Side-chain replacements in a nanobody designed against ribosomal protein S17

The target is 30S ribosomal protein S17 from Rhizoctonia solani: MPPLILKGIVTKAGFMQKTATVTVTRMVEHPHAHKVIASSKKYLVHDPRNELKTGDECNIQNCPPVSARKRFKLLSIVKKARSSGTPVAVGQPASPA

The starting nanobody, numbered sequentially along its chain, is: QVQLVESGGGLVQAGGSLRLSCTASGYTGVFEEMAWYRQAPGKERELVAAILIDGSAKYADSVKGRFTISRDNTKNTVSLQMDSLKPEDTAVYYCNADIFYPRDYGLDDFWGQGTQVTVSS

Backbone model:
């Protein structure tokens, strides 16, 4: 199968060695309405040099499983986050359902 | 429906201790990561401590040596032992847990409603 490349925002980094959590958001058409909505999925990403910081925008690529929970690797960093503070406020629970 | 319920918050004098507990219901598997976050009035929510499925833990620098996170995978419970509490630890503490989906290697996370911890001087 061809490689799968996804772009997302790092939402957790520096907790596990060589691992970051990347949130990938896609725009999809709502199945019950003629509206485009956001749909997000998180992935554990292999970052062997610990380059990723929370807030970075990056490309990730599927790969053979690096561990039981990881089959994506860091491909490239698209945009670095700003250095002021941790942007954990974006982790606020969205209104569910 | 996954629900996380925190308990153990309250008012305590500086130098004292509290133990927070969070129990999950509506999920029979084992969470990938369980964590405690906190948010003080007027500040951003910050990670306090997290613990992985294999038992390895990480702490914010401000709580290292004073707080201990633990988990019981058979009861889907995570606990935070908070010792040597300071007024700066005053915040609402939130439980967070991730479910891992092996089919697509994706994650979803869930949040509790929070429990207030107030440390008086």
């Amino acid at each position: 199968m061809p490689p799968l490349i996804l772009k997302g925002i790092v939402t957790k980094a520096g907790f596990m060695q060589k691992t970051a959590t990347v949130t990938v958001t896609r725009m999809v058409e709502h199945p019950h309405a003629h509206k485009v909505i956001a749909s997000s999925k998180k992935y554990l990403v292999h970052d062997p040099r610990n380059e990723l910081k929370t807030g970075d925008e990056c490309n990730i690529q599927n790969c053979p499983p690096v561990s039981a929970r990881k089959r994506f690797k860091l491909l490239s960093i698209v945009k670095k986050a700003r250095s002021s503070g941790t942007p954990v406020a974006v982790g606020q629970p969205a209104s569910p359902a | 429906q996954v629900q996380l319920v925190e308990s153990g918050g309250g008012l305590v004098q500086a130098g004292g201790s509290l133990r927070l507990s969070c129990t999950a219901s509506g999920y029979t598997g084992v969470f990938e990561e369980m964590a405690w976050y906190r948010q003080a009035p007027g500040k951003e929510r910050e990670l306090v401590a997290a613990i992985l499925i294999d038992g390895s833990a990480k702490y914010a620098d401000s709580v290292k040596g004073r707080f201990t996170i633990s988990r019981d995978n058979t009861k889907n419970t995570v606990s935070l032992q908070m010792d040597s509490l300071k007024p700066e630890d005053t915040a609402v503490y939130y439980c967070n847990a991730d479910i891992f989906y092996p089919r697509d290697y994706g994650l979803d996370d869930f949040w509790g409603q929070g429990t207030q911890v107030t440390v008086s001087s």

All structures and binding outcomes here are predictions, with no affinity measurements behind them.

The first design, Phe100Val/Leu107Val, alters the nanobody's CDR3. Phe100 rests on target Arg69, while Leu107 lies against target Lys42 and Leu44 and shares a backbone hydrogen bond with Lys42. The pair is predicted to be damaging, and the starting sequence remains the current lead. No reliable binding mode emerges, perhaps because valine is too short at one or both sites.

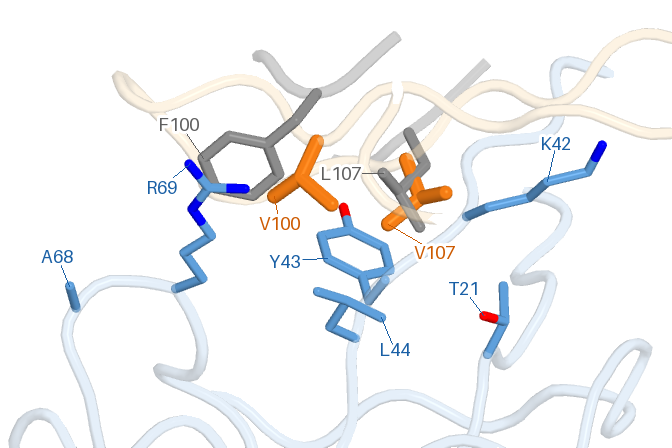
Phe100Val/Leu107Val near target Lys42, Leu44 and Arg69, with old side chains gray, new ones orange and target residues blue. In every panel, a dashed line is a polar contact in that particular model; only those that persist from model to model count as bonds in the text.

Lys58Gly/Phe100Leu changes CDR2's Lys58, which leans on target Phe15, and the ring that meets target Arg69. This is expected to hurt. The nanobody cannot be placed with confidence, and either lost side chain could be responsible.

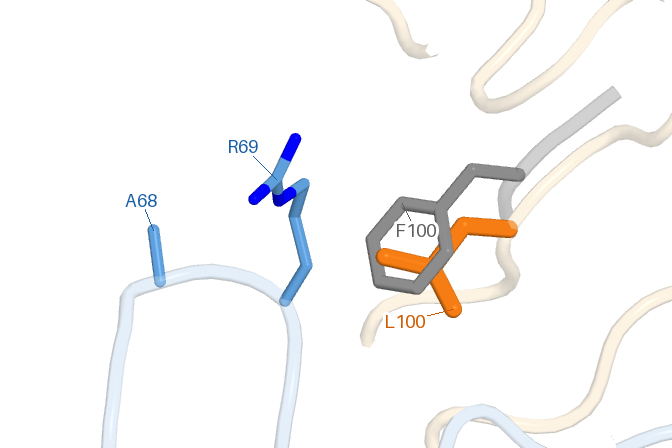
Phe100Leu beside target Ala68 and Arg69.

Lys58Asn/Phe100Tyr revisits the same contacts with target Phe15 and Arg69. The prediction is that it hurts, leaving the pose uncertain. Asparagine lacks lysine's long hydrocarbon stem and tyrosine adds a hydroxyl that may not fit, but their effects cannot be separated.

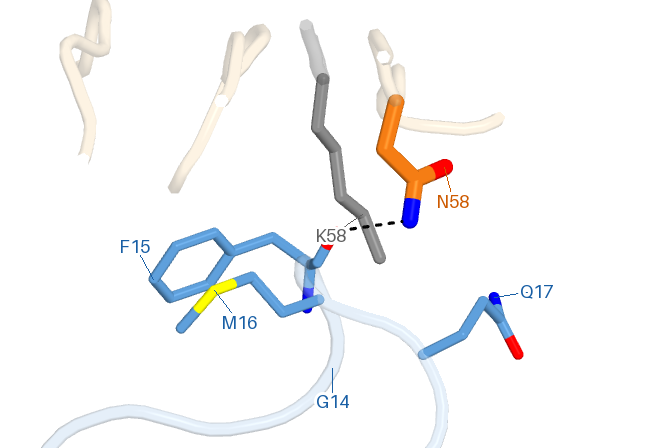
Lys58Asn near target Phe15 and Met16.

In Ala50Pro/Tyr105His, CDR2's Ala50 touches target Phe15, and CDR3's Tyr105 lies along the target's Arg69, Lys70 and Arg71 loop. The design is predicted to be damaging, with no dependable pose. Proline may distort the backbone, and histidine offers the basic loop a smaller ring.

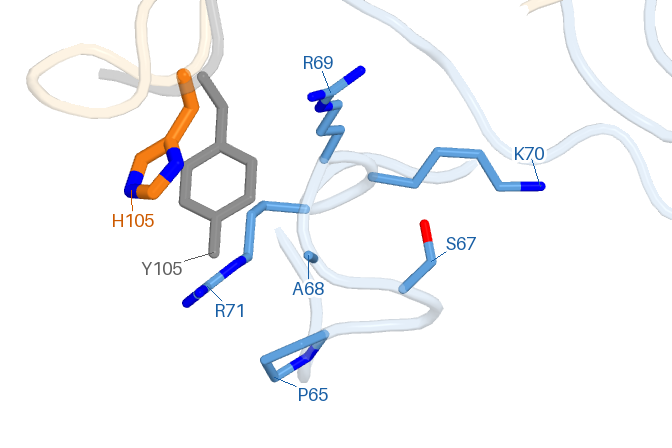
Tyr105His beside target Arg69, Lys70 and Arg71.

Tyr105Met/Leu107Ala replaces that tyrosine and the leucine covering target Lys42 and Leu44. These replacements are expected to hurt, and the model settles on no clear arrangement. Alanine gives up most of leucine's nonpolar surface, while methionine has no aromatic face for the positive charges.

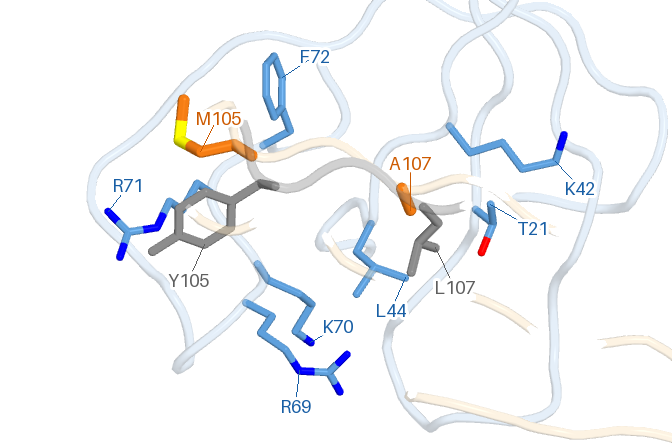
Tyr105Met/Leu107Ala near target Lys42, Leu44, Arg69 and Arg71.

Phe100Leu/Tyr105Asn exchanges both CDR3 rings that contact target Arg69. A damaging effect is predicted, and the docking is unresolved. Aromatic rings stack well on arginine, an interaction that neither new residue reproduces.

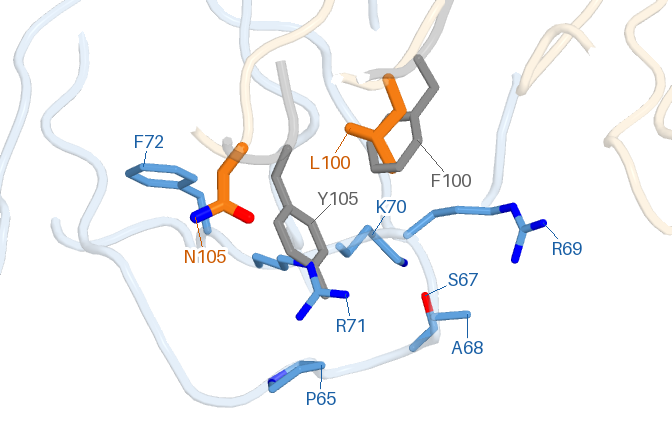
Phe100Leu/Tyr105Asn near target Arg69, Lys70 and Arg71.

Leu52Trp/Phe100Asp pairs a CDR2 leucine that has no lasting target contact with the phenylalanine on target Arg69. It is expected to hurt and yields no trustworthy pose. A negative charge may not substitute for the ring, although the bulky tryptophan could equally be at fault.

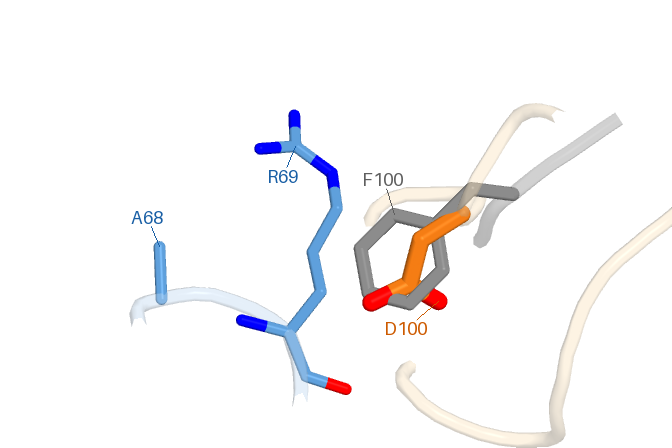
Phe100Asp beside target Ala68 and Arg69.

Glu33Asp/Leu52Ala shortens CDR1's Glu33, which only grazes target Phe15, along with the uninvolved Leu52. Both together are predicted to be tolerated, and the current lead stays. Asp33 forms a salt bridge with target Lys12 and Ala52 brushes target Met16, apparently without net benefit.

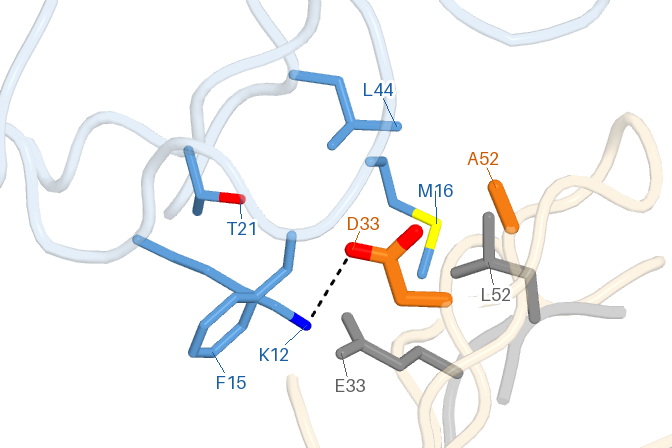
Glu33Asp/Leu52Ala near target Lys12, Phe15 and Met16.

Leu52Gly/Gly106Thr changes the same leucine and a CDR3 glycine in faint contact with target Lys42 and Tyr43. This design is predicted to be advantageous and becomes the current lead. Gly52 still makes no steady contact, whereas Thr106 packs against target Lys41 and Tyr43. Added coverage of that strand is a plausible reason, though neither replacement is tested alone.

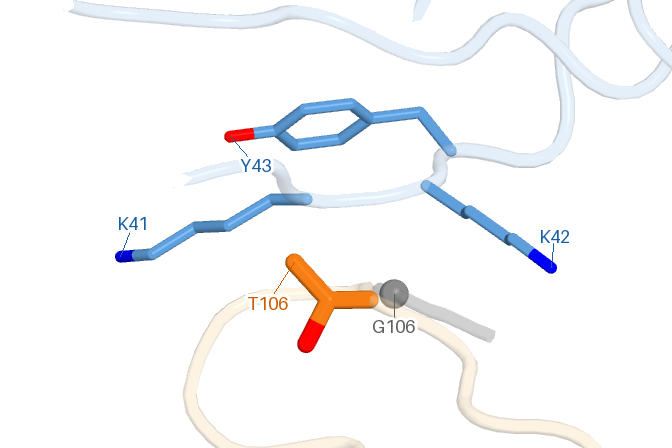
Gly106Thr beside target Lys41, Lys42 and Tyr43.

Asp98Gly/Phe100Tyr acts on CDR3, where Asp98 forms a salt bridge with target Lys12 and Phe100 meets target Arg69. The pair is expected to hurt severely, and no credible pose remains. Glycine removes the charge and may loosen the loop, while Tyr100 again accompanies a setback.

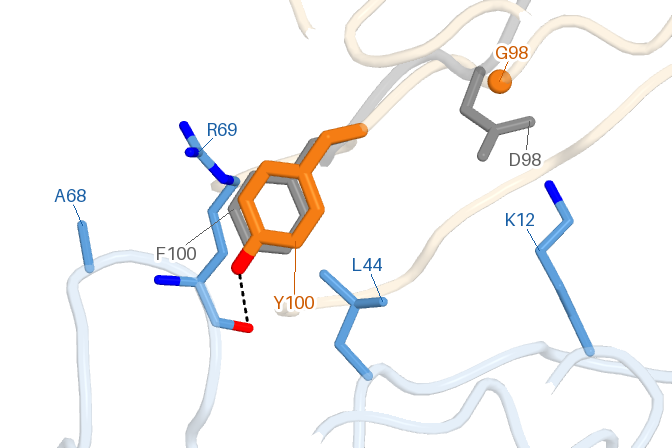
Asp98Gly/Phe100Tyr near target Lys12, Leu44 and Arg69.

Tyr105Met/Thr106Val replaces the ring on the target's basic loop and the threonine on target Lys41 and Tyr43. It is predicted to be highly damaging, leaving the nanobody's position undetermined. Valine nearly matches threonine's shape, so the missing hydroxyl, the missing ring or both may matter.

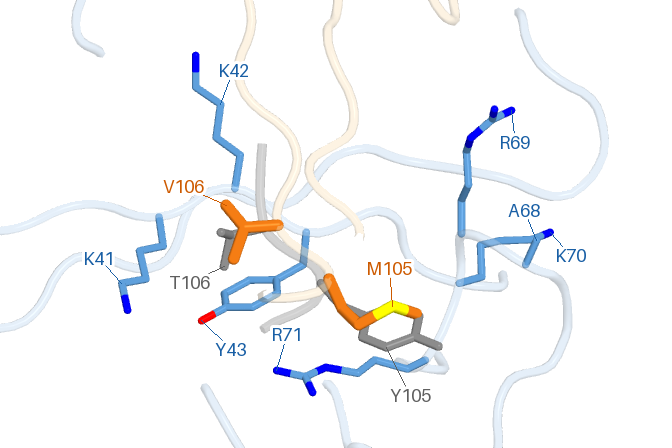
Tyr105Met/Thr106Val near target Lys41, Tyr43, Arg69 and Arg71.

Leu107Phe/Asp109Ala concerns two CDR3 partners of target Lys42, the leucine that packs there and the aspartate that pairs with its charge. The change is expected to hurt, and the complex is poorly defined. Phenylalanine may crowd the strand, and alanine cannot form a salt bridge.

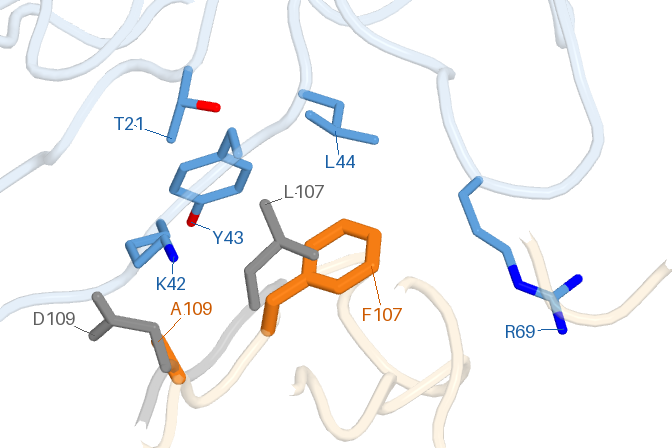
Leu107Phe/Asp109Ala near target Lys42 and Leu44.

In Glu33Ala/Tyr105Glu, Glu33 starts from a salt bridge with target Lys12 in the current lead, and Tyr105 from the target's basic loop. The design is predicted to be tolerated but is not carried forward. The pose shifts, with Ala33 against target Phe15 and Glu105 forming a salt bridge with target Arg71. Binder Ile53 and Asp54 reach target Met16, binder Lys58 trades target Phe15 for the backbone of target Ala13, and binder Asp104 loses its salt bridge with target Lys41. Charge pairing or the new CDR2 contacts may compensate for the ring.

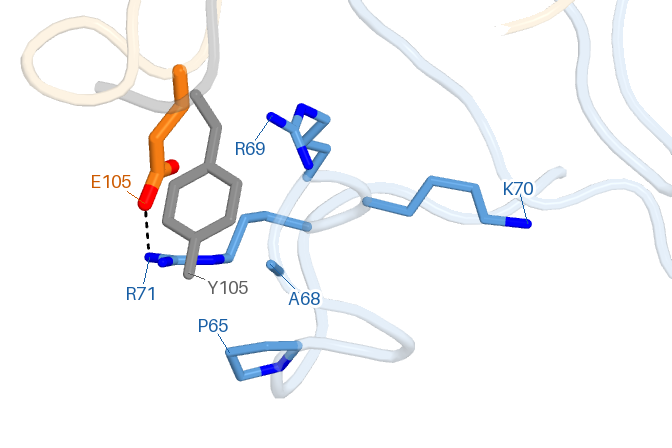
Tyr105Glu beside target Arg69, Lys70 and Arg71.

Glu32Tyr/Asp109Glu alters CDR1's Glu32, which touches target Leu44 and pairs with target Arg69, and the aspartate paired with target Lys42. This combination is expected to help and takes over as the current lead. In a shifted pose, Tyr32 spans target Met16, Leu44 and Arg69, while Glu109 forms salt bridges with both target Lys12 and Lys42. Binder Ile53 gains target Arg69 and binder Phe100 gains target Leu44, although binder Leu47 leaves target Phe15 and binder Asp104 parts from target Lys41. The broad ring and the longer acid may both contribute.

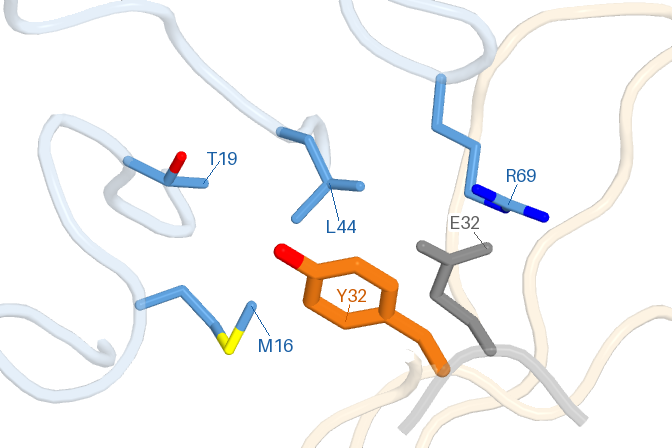
Glu32Tyr among target Met16, Leu44 and Arg69.

Asn96Gly/Glu109His changes a CDR3 asparagine at the fringe of target Lys12 and the glutamate between target Lys12 and Lys42. A strongly damaging effect is predicted. Gly96 has no persistent contact, His109 only skims target Lys42, and binder Ile53 leaves target Arg69 as the pose moves. The lost salt bridges are a likely cause, possibly compounded by glycine's flexibility.

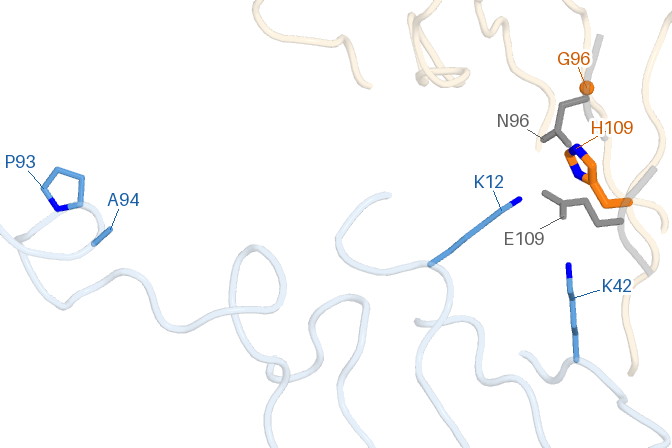
Asn96Gly/Glu109His near target Lys12 and Lys42.

Ser56Thr/Glu109Lys combines CDR2's Ser56, lightly touching target Phe15 and Met16, with the same glutamate. It is expected to hurt. Thr56 keeps only a slight touch on target Phe15, binder Tyr32 loses target Met16, and Lys109 sits near target Lys12. Repulsion in place of attraction probably contributes.

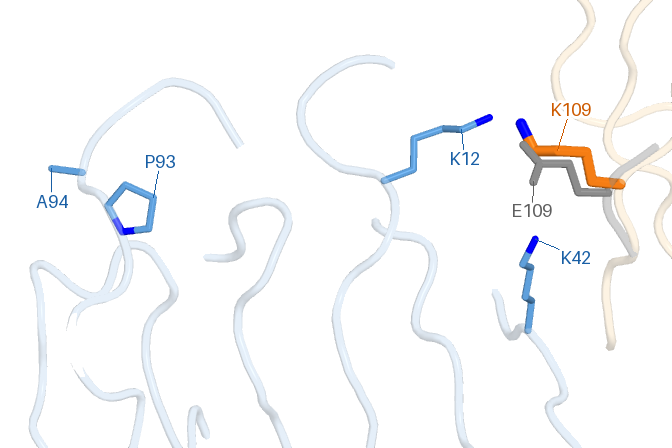
Glu109Lys near target Lys12 and Lys42.

Glu33Thr/Ala57Thr replaces Glu33, now contacting target Lys12 and Phe15, and CDR2's Ala57, at the edge of target Phe15. The pair is predicted to be advantageous and becomes the current lead. Thr33 keeps target Phe15 without the salt bridge, and Thr57 has no stable contact. As the pose adjusts, framework Leu47 regains target Phe15, binder Ile53 meets target Met16, and binder Lys58 hydrogen-bonds to the backbone of target Ala13. Closer seating on this loop may explain the gain.

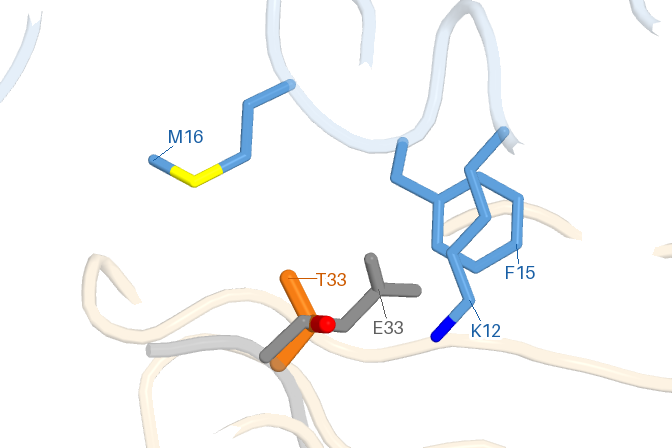
Glu33Thr near target Lys12, Phe15 and Met16.

This design is the best overall, carrying Glu32Tyr/Glu33Thr/Leu52Gly/Ala57Thr/Gly106Thr/Asp109Glu. It is predicted to bind far better than the starting nanobody, with moderate confidence in the modelled interface. Its sequence is: QVQLVESGGGLVQAGGSLRLSCTASGYTGVFYTMAWYRQAPGKERELVAAIGIDGSTKYADSVKGRFTISRDNTKNTVSLQMDSLKPEDTAVYYCNADIFYPRDYTLDEFWGQGTQVTVSS

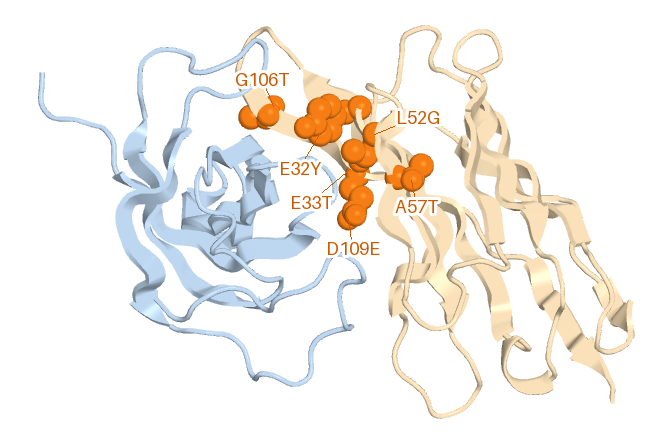
The final complex, with the target pale blue, the nanobody pale orange and side chains that differ from the start as orange spheres.

The predictions favor a binder that covers this target's exposed nonpolar groups and answers its positive charges. Target Phe15 and Met16 take packing from binder Tyr32, Thr33, Leu47, Ala50, Ile53, Asp54 and Lys58. Target Leu44 and Arg69 suit aromatic rings at binder positions 32 and 100, and the adjoining basic loop suits Tyr105, with glutamate tolerated there alongside Glu33Ala. The target strand from Lys41 to Leu44 favors binder Thr106 and Leu107, the latter also pairing through its backbone. Target Lys12 favors acids at binder positions 98 and 109, supported by a hydrogen bond from Asn96, whereas an acid at 33 appears dispensable.

Because every design changes two residues, the cautions for individual positions are inferences. The predictions argue against exchanging binder Phe100 or Leu107, shortening Lys58, putting histidine, methionine or asparagine at 105, removing the acid at 98, and placing a neutral or positive side chain at 109.